Researcher: The target is an Armadillo/beta-catenin repeat family protein: MGDNLMQQSVSLLQVKDPLFKRMGASRLARFAIDDERRMKIVEIGGAQHLLNMLESARDDRTRKEALKALFAISKSGQDSNLSAN

The starting antibody Fv, numbered sequentially along its heavy (HC) and light (LC) chains, is: VH: EVQLVESGGGLVQPGGSLRLSCAASGFTFGLLRAHWVRQAPGKGLEWVASIFDIIRFTSYADSVKGRFTISADTSKNTAYLQMNSLRAEDTAVYYCARRDYRGSSSGGLGFAYWGQGTLVTVSS VL: DIQMTQSPSSLSASVGDRVTITCRASQSINDLLAWYQQKPGKAPKLLIYSADILQSGVPSRFSGSRSGTDFTLTISSLQPEDFATYYCQQRYLGRYTFGQGTKVEIK

Co-folded model of the target and the binder:
């Protein structure tokens, strides 16, 4: 159930329009309420796609939303760093 | 003026270990995104590892995964590369690189700042 | 891992020539591509990021473009200080793979 909503949010990060990217990032930040959900977001590539969003952003609002979501999913309780490998 | 200084290079035997440091000066913010890039003599650039410390994100090239560990001390504005199980093919000049976070035109997107490199030689 | 195939591996050119270097990604990387210049004994210098954005302080004779997974660095009128090796680099999904490099030599 929640996996479908997380997948949809990660898909929004991949759309060209920065409004949809910001929407996806905002949703992922809200989903990141406990260690299980944070781990799930990382497992489906959420951290990597948020990094893409941060790297490609051409306005400050989009950078801030990407970074806010990255902070939310990196919060304590995880055993490993966010990783591309 | 931003400056990056790599240190810790030297001669080491195969199977040995070495720890590189990259100290930054001239930065006035604590957001540390650092990269290690190596260049074997006469060869091209090879990305080795990256860290975005505050979000605890790390990534590694397949050739070094499991052997090298990137880390950072944001309070010292310093990144590290712990290299274990070294092999002859790890012989290279090791550069550190950082992102540009200054100015309105800085997306911070490329490797804007580079050190001058530290030589690592892995030989019997 | 994403492979970056850069061509040509070397070229000879004269001052004033238009020089074109290409780089192909093995999969989609969107616009997350940078170009670097390196002179012997020196660290690389960032020229272009996000495929086509010129880094501050880089002369306007440098430009970048993208068509799908094919990326091009162009020097519109080669200057003496442009003889160097050029590298593309992908920055997709938190990885930073370089192309093999293109050496631009004086004819």

Modeller: All structures and binding changes here come from a computational model's assessment of each variant's interface, not from measurement.

Researcher: What happens with HC Arg56 to Gly plus HC Phe57 to Trp?

Modeller: In CDR-H2, the arginine hydrogen-bonds to the target backbone at Ser74 and Leu82, while the phenylalanine rests against target Leu51, Leu82, Ser83 and Ala84. The pair is predicted to diminish binding sharply, and yields no reliable pose. Added flexibility or an oversized ring could be responsible.

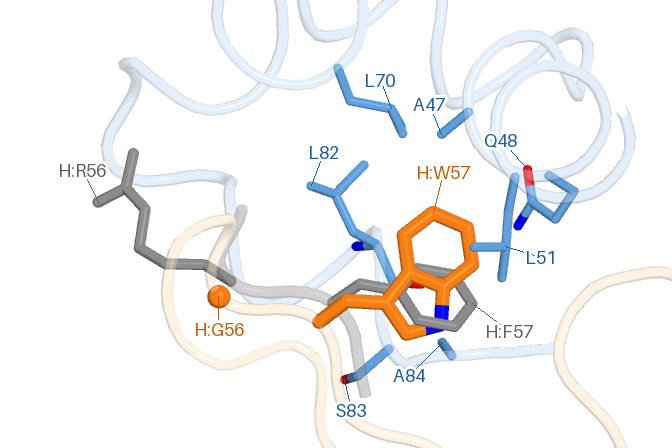
HC Arg56 to Gly and Phe57 to Trp near target Leu51 and Leu82, with old side chains gray, new ones orange and target residues blue. Dashes in these pictures mark polar contacts in a single prediction; only those that persist from model to model count as bonds in the text.

Researcher: And HC Ile55 to Trp?

Modeller: This CDR-H2 residue meets Leu70 and Phe71 on a target helix. The mutation is expected to reduce affinity. Its placement is uncertain, but tryptophan may be too bulky for this hydrophobic patch.

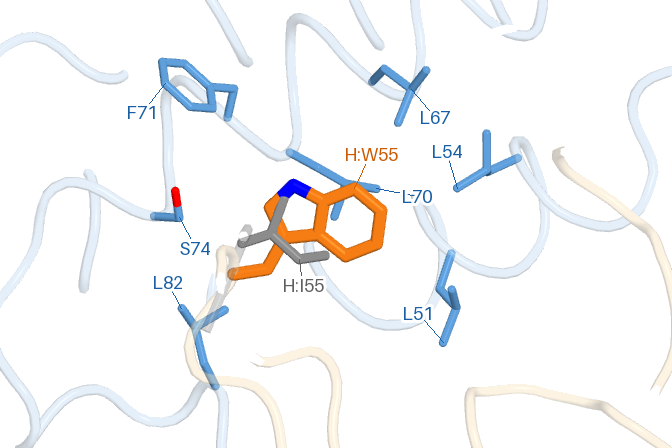
HC Ile55 to Trp near target Leu70 and Phe71.

Researcher: What about HC Phe52 to Ile with HC Phe57 to Ile?

Modeller: Both rings touch target Leu51, and HC Phe52 also reaches target Leu54 and Leu67. Predicted binding diminishes. HC Ile52 keeps only the Leu51 contact, HC Ile57 merely grazes target Ala47, and LC Arg95 loses target Ala84. The shorter side chains probably cannot cover the same surface.

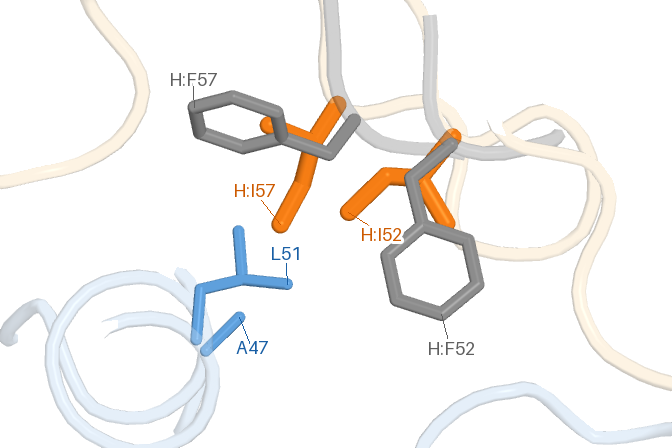
HC Phe52 to Ile and Phe57 to Ile near target Ala47 and Leu51, with the parent overlaid on the new pose.

Researcher: How does HC Gly107 to Tyr with LC Leu93 to Ile fare?

Modeller: The CDR-H3 glycine brushes target Arg63. The CDR-L3 leucine lies against target Gln48, His49 and Asn52, its backbone hydrogen-bonding to that asparagine. This round is expected to reduce affinity greatly. No dependable structure emerges, and neither mutation can be singled out.

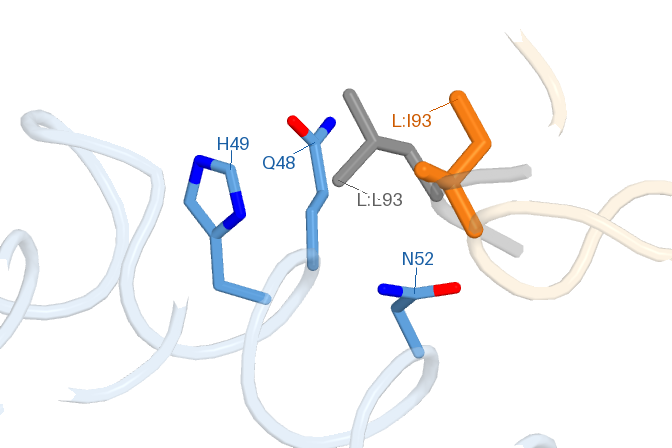
LC Leu93 to Ile near target Gln48, His49 and Asn52.

Researcher: And HC Ile54 to Leu?

Modeller: The isoleucine, in CDR-H2, contacts target Phe71. Predicted binding is about the same, so the parent stays. Leucine preserves that contact, which may suffice, although HC Ile55 loses target Phe71 and LC Arg95 loses target Ala84.

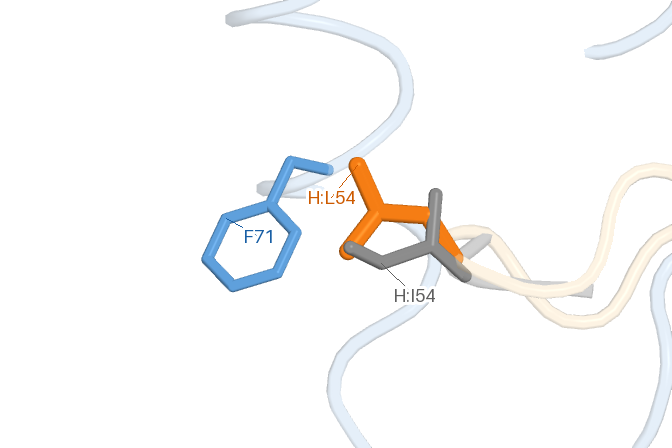
HC Ile54 to Leu beside target Phe71.

Researcher: What does LC Tyr96 to Val do?

Modeller: This CDR-L3 tyrosine hydrogen-bonds to target Glu55. Affinity is expected to hold steady, and the mutation is not kept. Valine makes no stable contact. The bond may be dispensable because HC Arg33, HC Arg99 and LC Arg91 already form salt bridges with that glutamate.

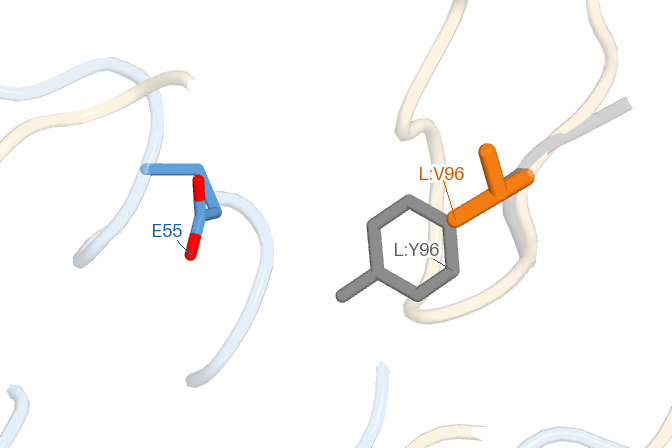
LC Tyr96 to Val beside target Glu55.

Researcher: What about LC Gly94 to Tyr?

Modeller: This CDR-L3 glycine sits just within reach of target Leu51 and Ala84. Tyrosine is predicted to diminish binding. The complex cannot be placed reliably, but the loop may lack room for a ring.

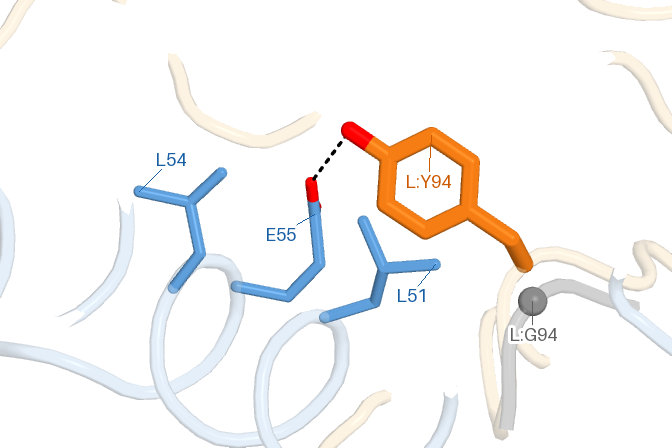
LC Gly94 to Tyr near target Leu51, Leu54 and Glu55.

Researcher: And LC Leu32 to Ser with LC Tyr92 to Asn?

Modeller: Both touch target Asn52, and the CDR-L1 leucine also covers target Glu55 and Ser56. Together the mutations are predicted to diminish binding severely. The pose is unresolved, though smaller polar residues plausibly sacrifice packing along this helix.

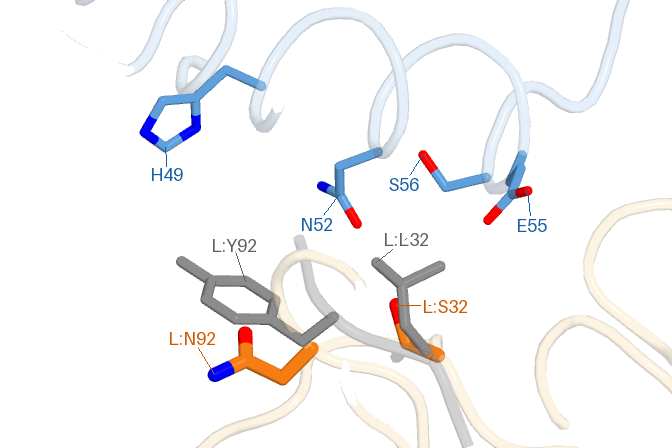
LC Leu32 to Ser and Tyr92 to Asn near target Asn52, Glu55 and Ser56.

Researcher: How does HC Gly107 to Tyr with HC Leu109 to Ala fare?

Modeller: These CDR-H3 residues only skim the target, at Arg63 and Glu55 respectively. The pair is expected to enhance affinity and becomes the new parent. Tyrosine settles against target Leu54, Arg63 and Leu67, while alanine has no persistent contact. The ring probably fills space that glycine leaves empty, though neither mutation is tested alone. This also casts suspicion on LC Leu93 to Ile in the earlier pairing.

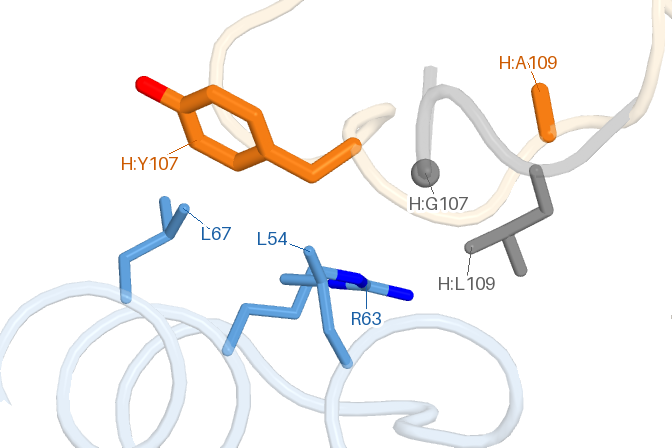
HC Gly107 to Tyr and Leu109 to Ala near target Leu54, Arg63 and Leu67, with the previous parent overlaid on the new pose.

Researcher: What does HC Arg99 to Tyr do?

Modeller: This CDR-H3 arginine forms a salt bridge with target Glu55. Predicted affinity hardly moves, so the arginine stays. Tyrosine hydrogen-bonds to the same glutamate, which may compensate for the lost charge.

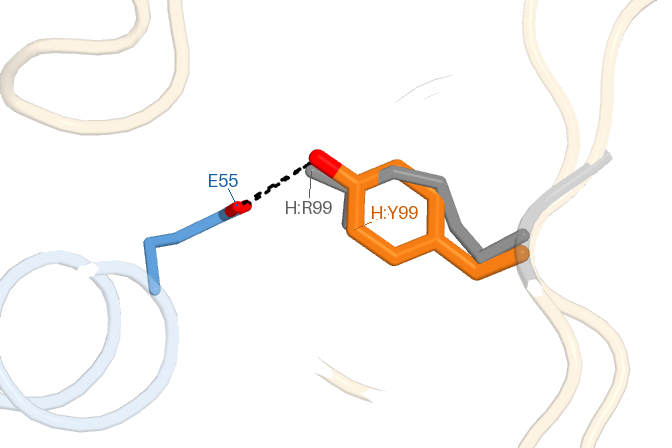
HC Arg99 to Tyr beside target Glu55.

Researcher: And HC Ser105 to Gly?

Modeller: The serine, also in CDR-H3, grazes target Asp60 and Arg63. Binding is predicted to be essentially unchanged, and the parent stands. Glycine holds no lasting contact, but there seems to be little to lose.

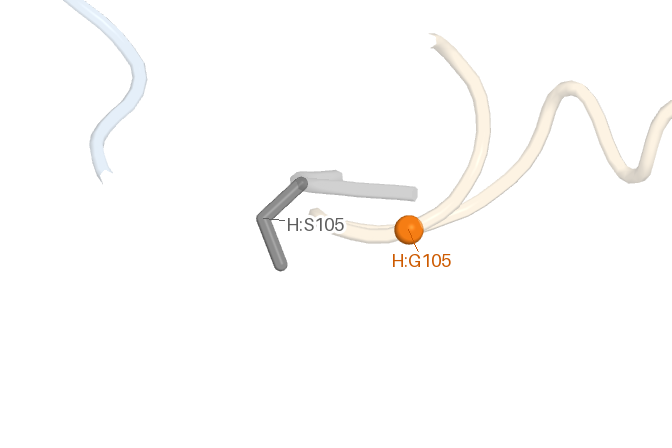
HC Ser105 to Gly, with the parent overlaid on the new pose and no target residue close enough to show.

Researcher: What about LC Asp31 to Leu with LC Leu93 to Arg?

Modeller: The CDR-L1 aspartate makes a salt bridge to target Arg58, and the leucine covers target Gln48, His49 and Asn52. A steep reduction in affinity is expected. There is no trustworthy pose, but losing the charge pair or disturbing the leucine's fit could explain it.

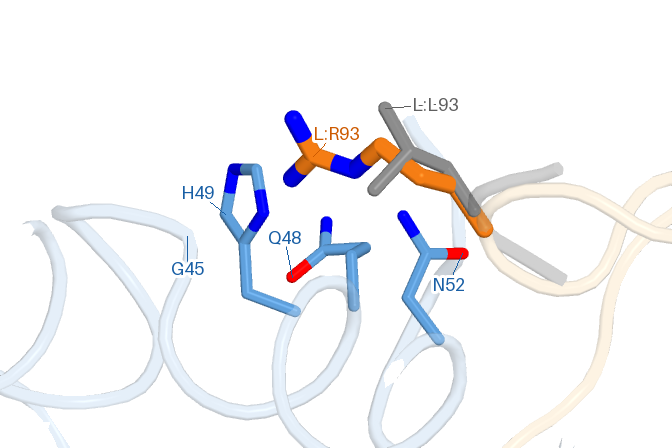
LC Leu93 to Arg, overlaid on the parent's pose near target Gln48, His49 and Asn52.

Researcher: How does HC Phe57 to Leu fare?

Modeller: The ring spans target Leu51, Leu82, Ser83 and Ala84. Leucine is predicted to diminish binding. It loses Ala84 while retaining the others, suggesting that hydrophobicity alone cannot replace the ring's shape.

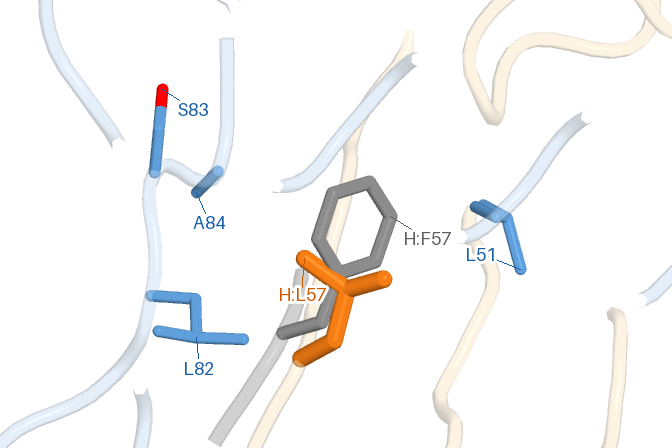
HC Phe57 to Leu near target Leu51, Leu82, Ser83 and Ala84.

Researcher: And HC Phe57 to Ser?

Modeller: The same contacts are at stake. Serine is expected to reduce affinity drastically, and leaves the pose uncertain. A small polar group probably cannot cover this largely nonpolar surface.

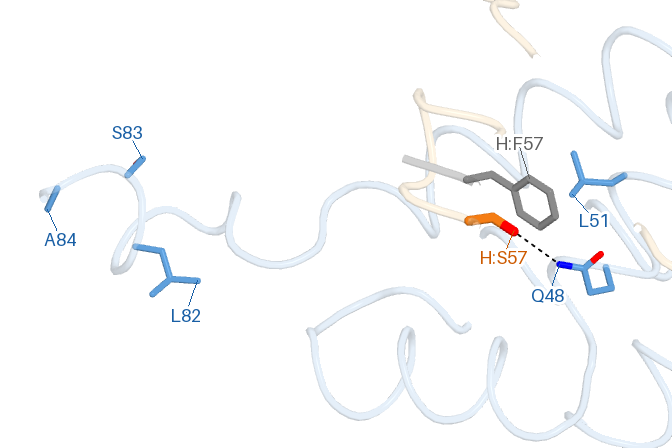
HC Phe57 to Ser near target Gln48, Leu51 and Leu82.

Researcher: What happens with HC Arg56 to Ala plus LC Tyr92 to Arg?

Modeller: In this parent, the arginine hydrogen-bonds to the target backbone at Ser74, Gln78 and Leu82, and leans on Gln78. The CDR-L3 tyrosine meets target Asn52. Predicted binding diminishes sharply, with no reliable structure. Losing either the arginine's side-chain bonds or the aromatic packing might be the cause.

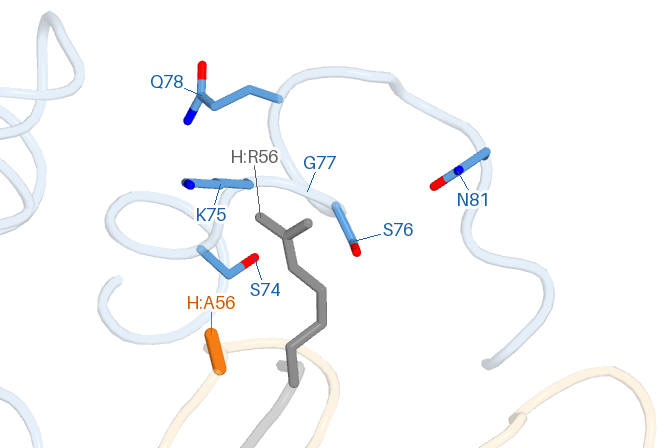
HC Arg56 to Ala near target Ser74 and Gln78.

Researcher: And LC Arg91 to Leu with LC Leu93 to Asp?

Modeller: The CDR-L3 arginine holds target Glu55 through a salt bridge, packing and a hydrogen bond to its backbone. The leucine again lies over target Gln48, His49 and Asn52. This round is expected to reduce affinity greatly. The geometry is uncertain, but one mutation removes a complementary charge and the other may bury an unpaired one.

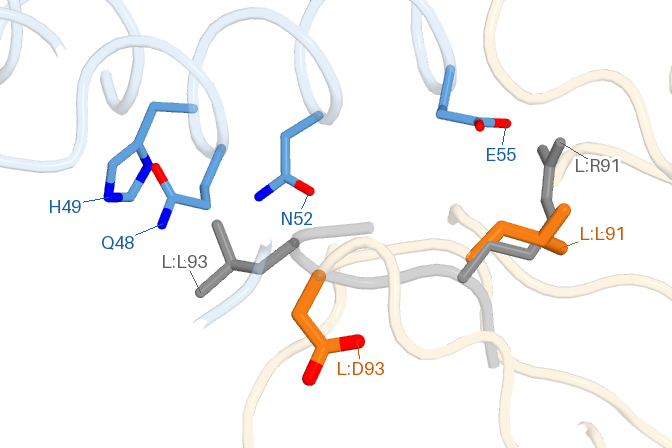
LC Arg91 to Leu and Leu93 to Asp, overlaid on the parent's pose near target Gln48, His49, Asn52 and Glu55.

Researcher: What about HC Ser104 to Ile?

Modeller: This CDR-H3 serine only brushes target Asp60. The mutation is predicted to boost binding and is carried forward. Isoleucine nestles against target Asp60, Arg63 and Lys64. Although these are charged, the long carbon stems of arginine and lysine probably offer it a nonpolar surface.

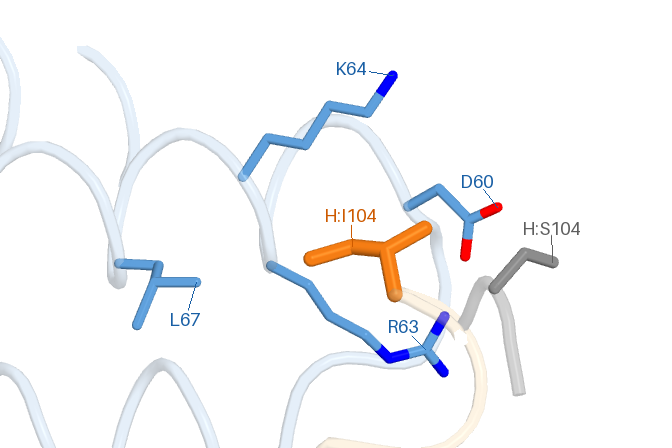
HC Ser104 to Ile near target Asp60, Arg63 and Lys64, with the previous parent overlaid on the new pose.

Researcher: Which design comes out best overall?

Modeller: The one carrying HC Ser104 to Ile, HC Gly107 to Tyr and HC Leu109 to Ala. Together these are expected to enhance affinity greatly over the start, with moderate confidence in the modelled interface. Its sequence is: VH: EVQLVESGGGLVQPGGSLRLSCAASGFTFGLLRAHWVRQAPGKGLEWVASIFDIIRFTSYADSVKGRFTISADTSKNTAYLQMNSLRAEDTAVYYCARRDYRGISSYGAGFAYWGQGTLVTVSS VL: DIQMTQSPSSLSASVGDRVTITCRASQSINDLLAWYQQKPGKAPKLLIYSADILQSGVPSRFSGSRSGTDFTLTISSLQPEDFATYYCQQRYLGRYTFGQGTKVEIK

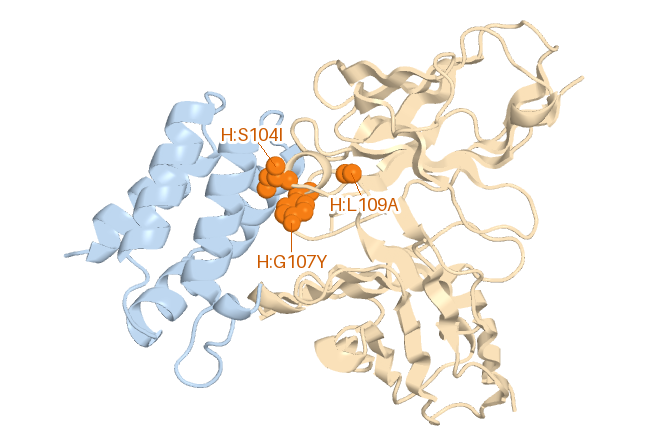
The final complex, with the target pale blue, the binder pale orange and the mutated side chains as orange spheres.

Researcher: What does this target want from a binder?

Modeller: The predictions favor well-fitted hydrophobic cover: HC Phe52 and HC Phe57 over target Leu51, and medium aliphatic residues at HC 54 and 55 beside target Phe71. Every replacement tried for HC Phe57, alone or paired, lowers predicted affinity. The gains come where small CDR-H3 residues grow to meet the target, with isoleucine at HC 104 and, alongside HC Ala109, tyrosine at HC 107.

They also favor keeping HC Arg56 by the target backbone, LC Leu32, Tyr92 and Leu93 around target Asn52, and complementary charges: HC Arg33 and LC Arg91 at target Glu55, and LC Asp31 and Asp52 at target Arg58. That advice rests on contacts and paired mutations, so individual contributions are uncertain. LC Tyr96 and HC Arg99 each tolerate the replacement tried. The changes to avoid, by these predictions, are bulky rings at HC 55 or LC 94, and small polar or charged residues in place of established hydrophobic packing.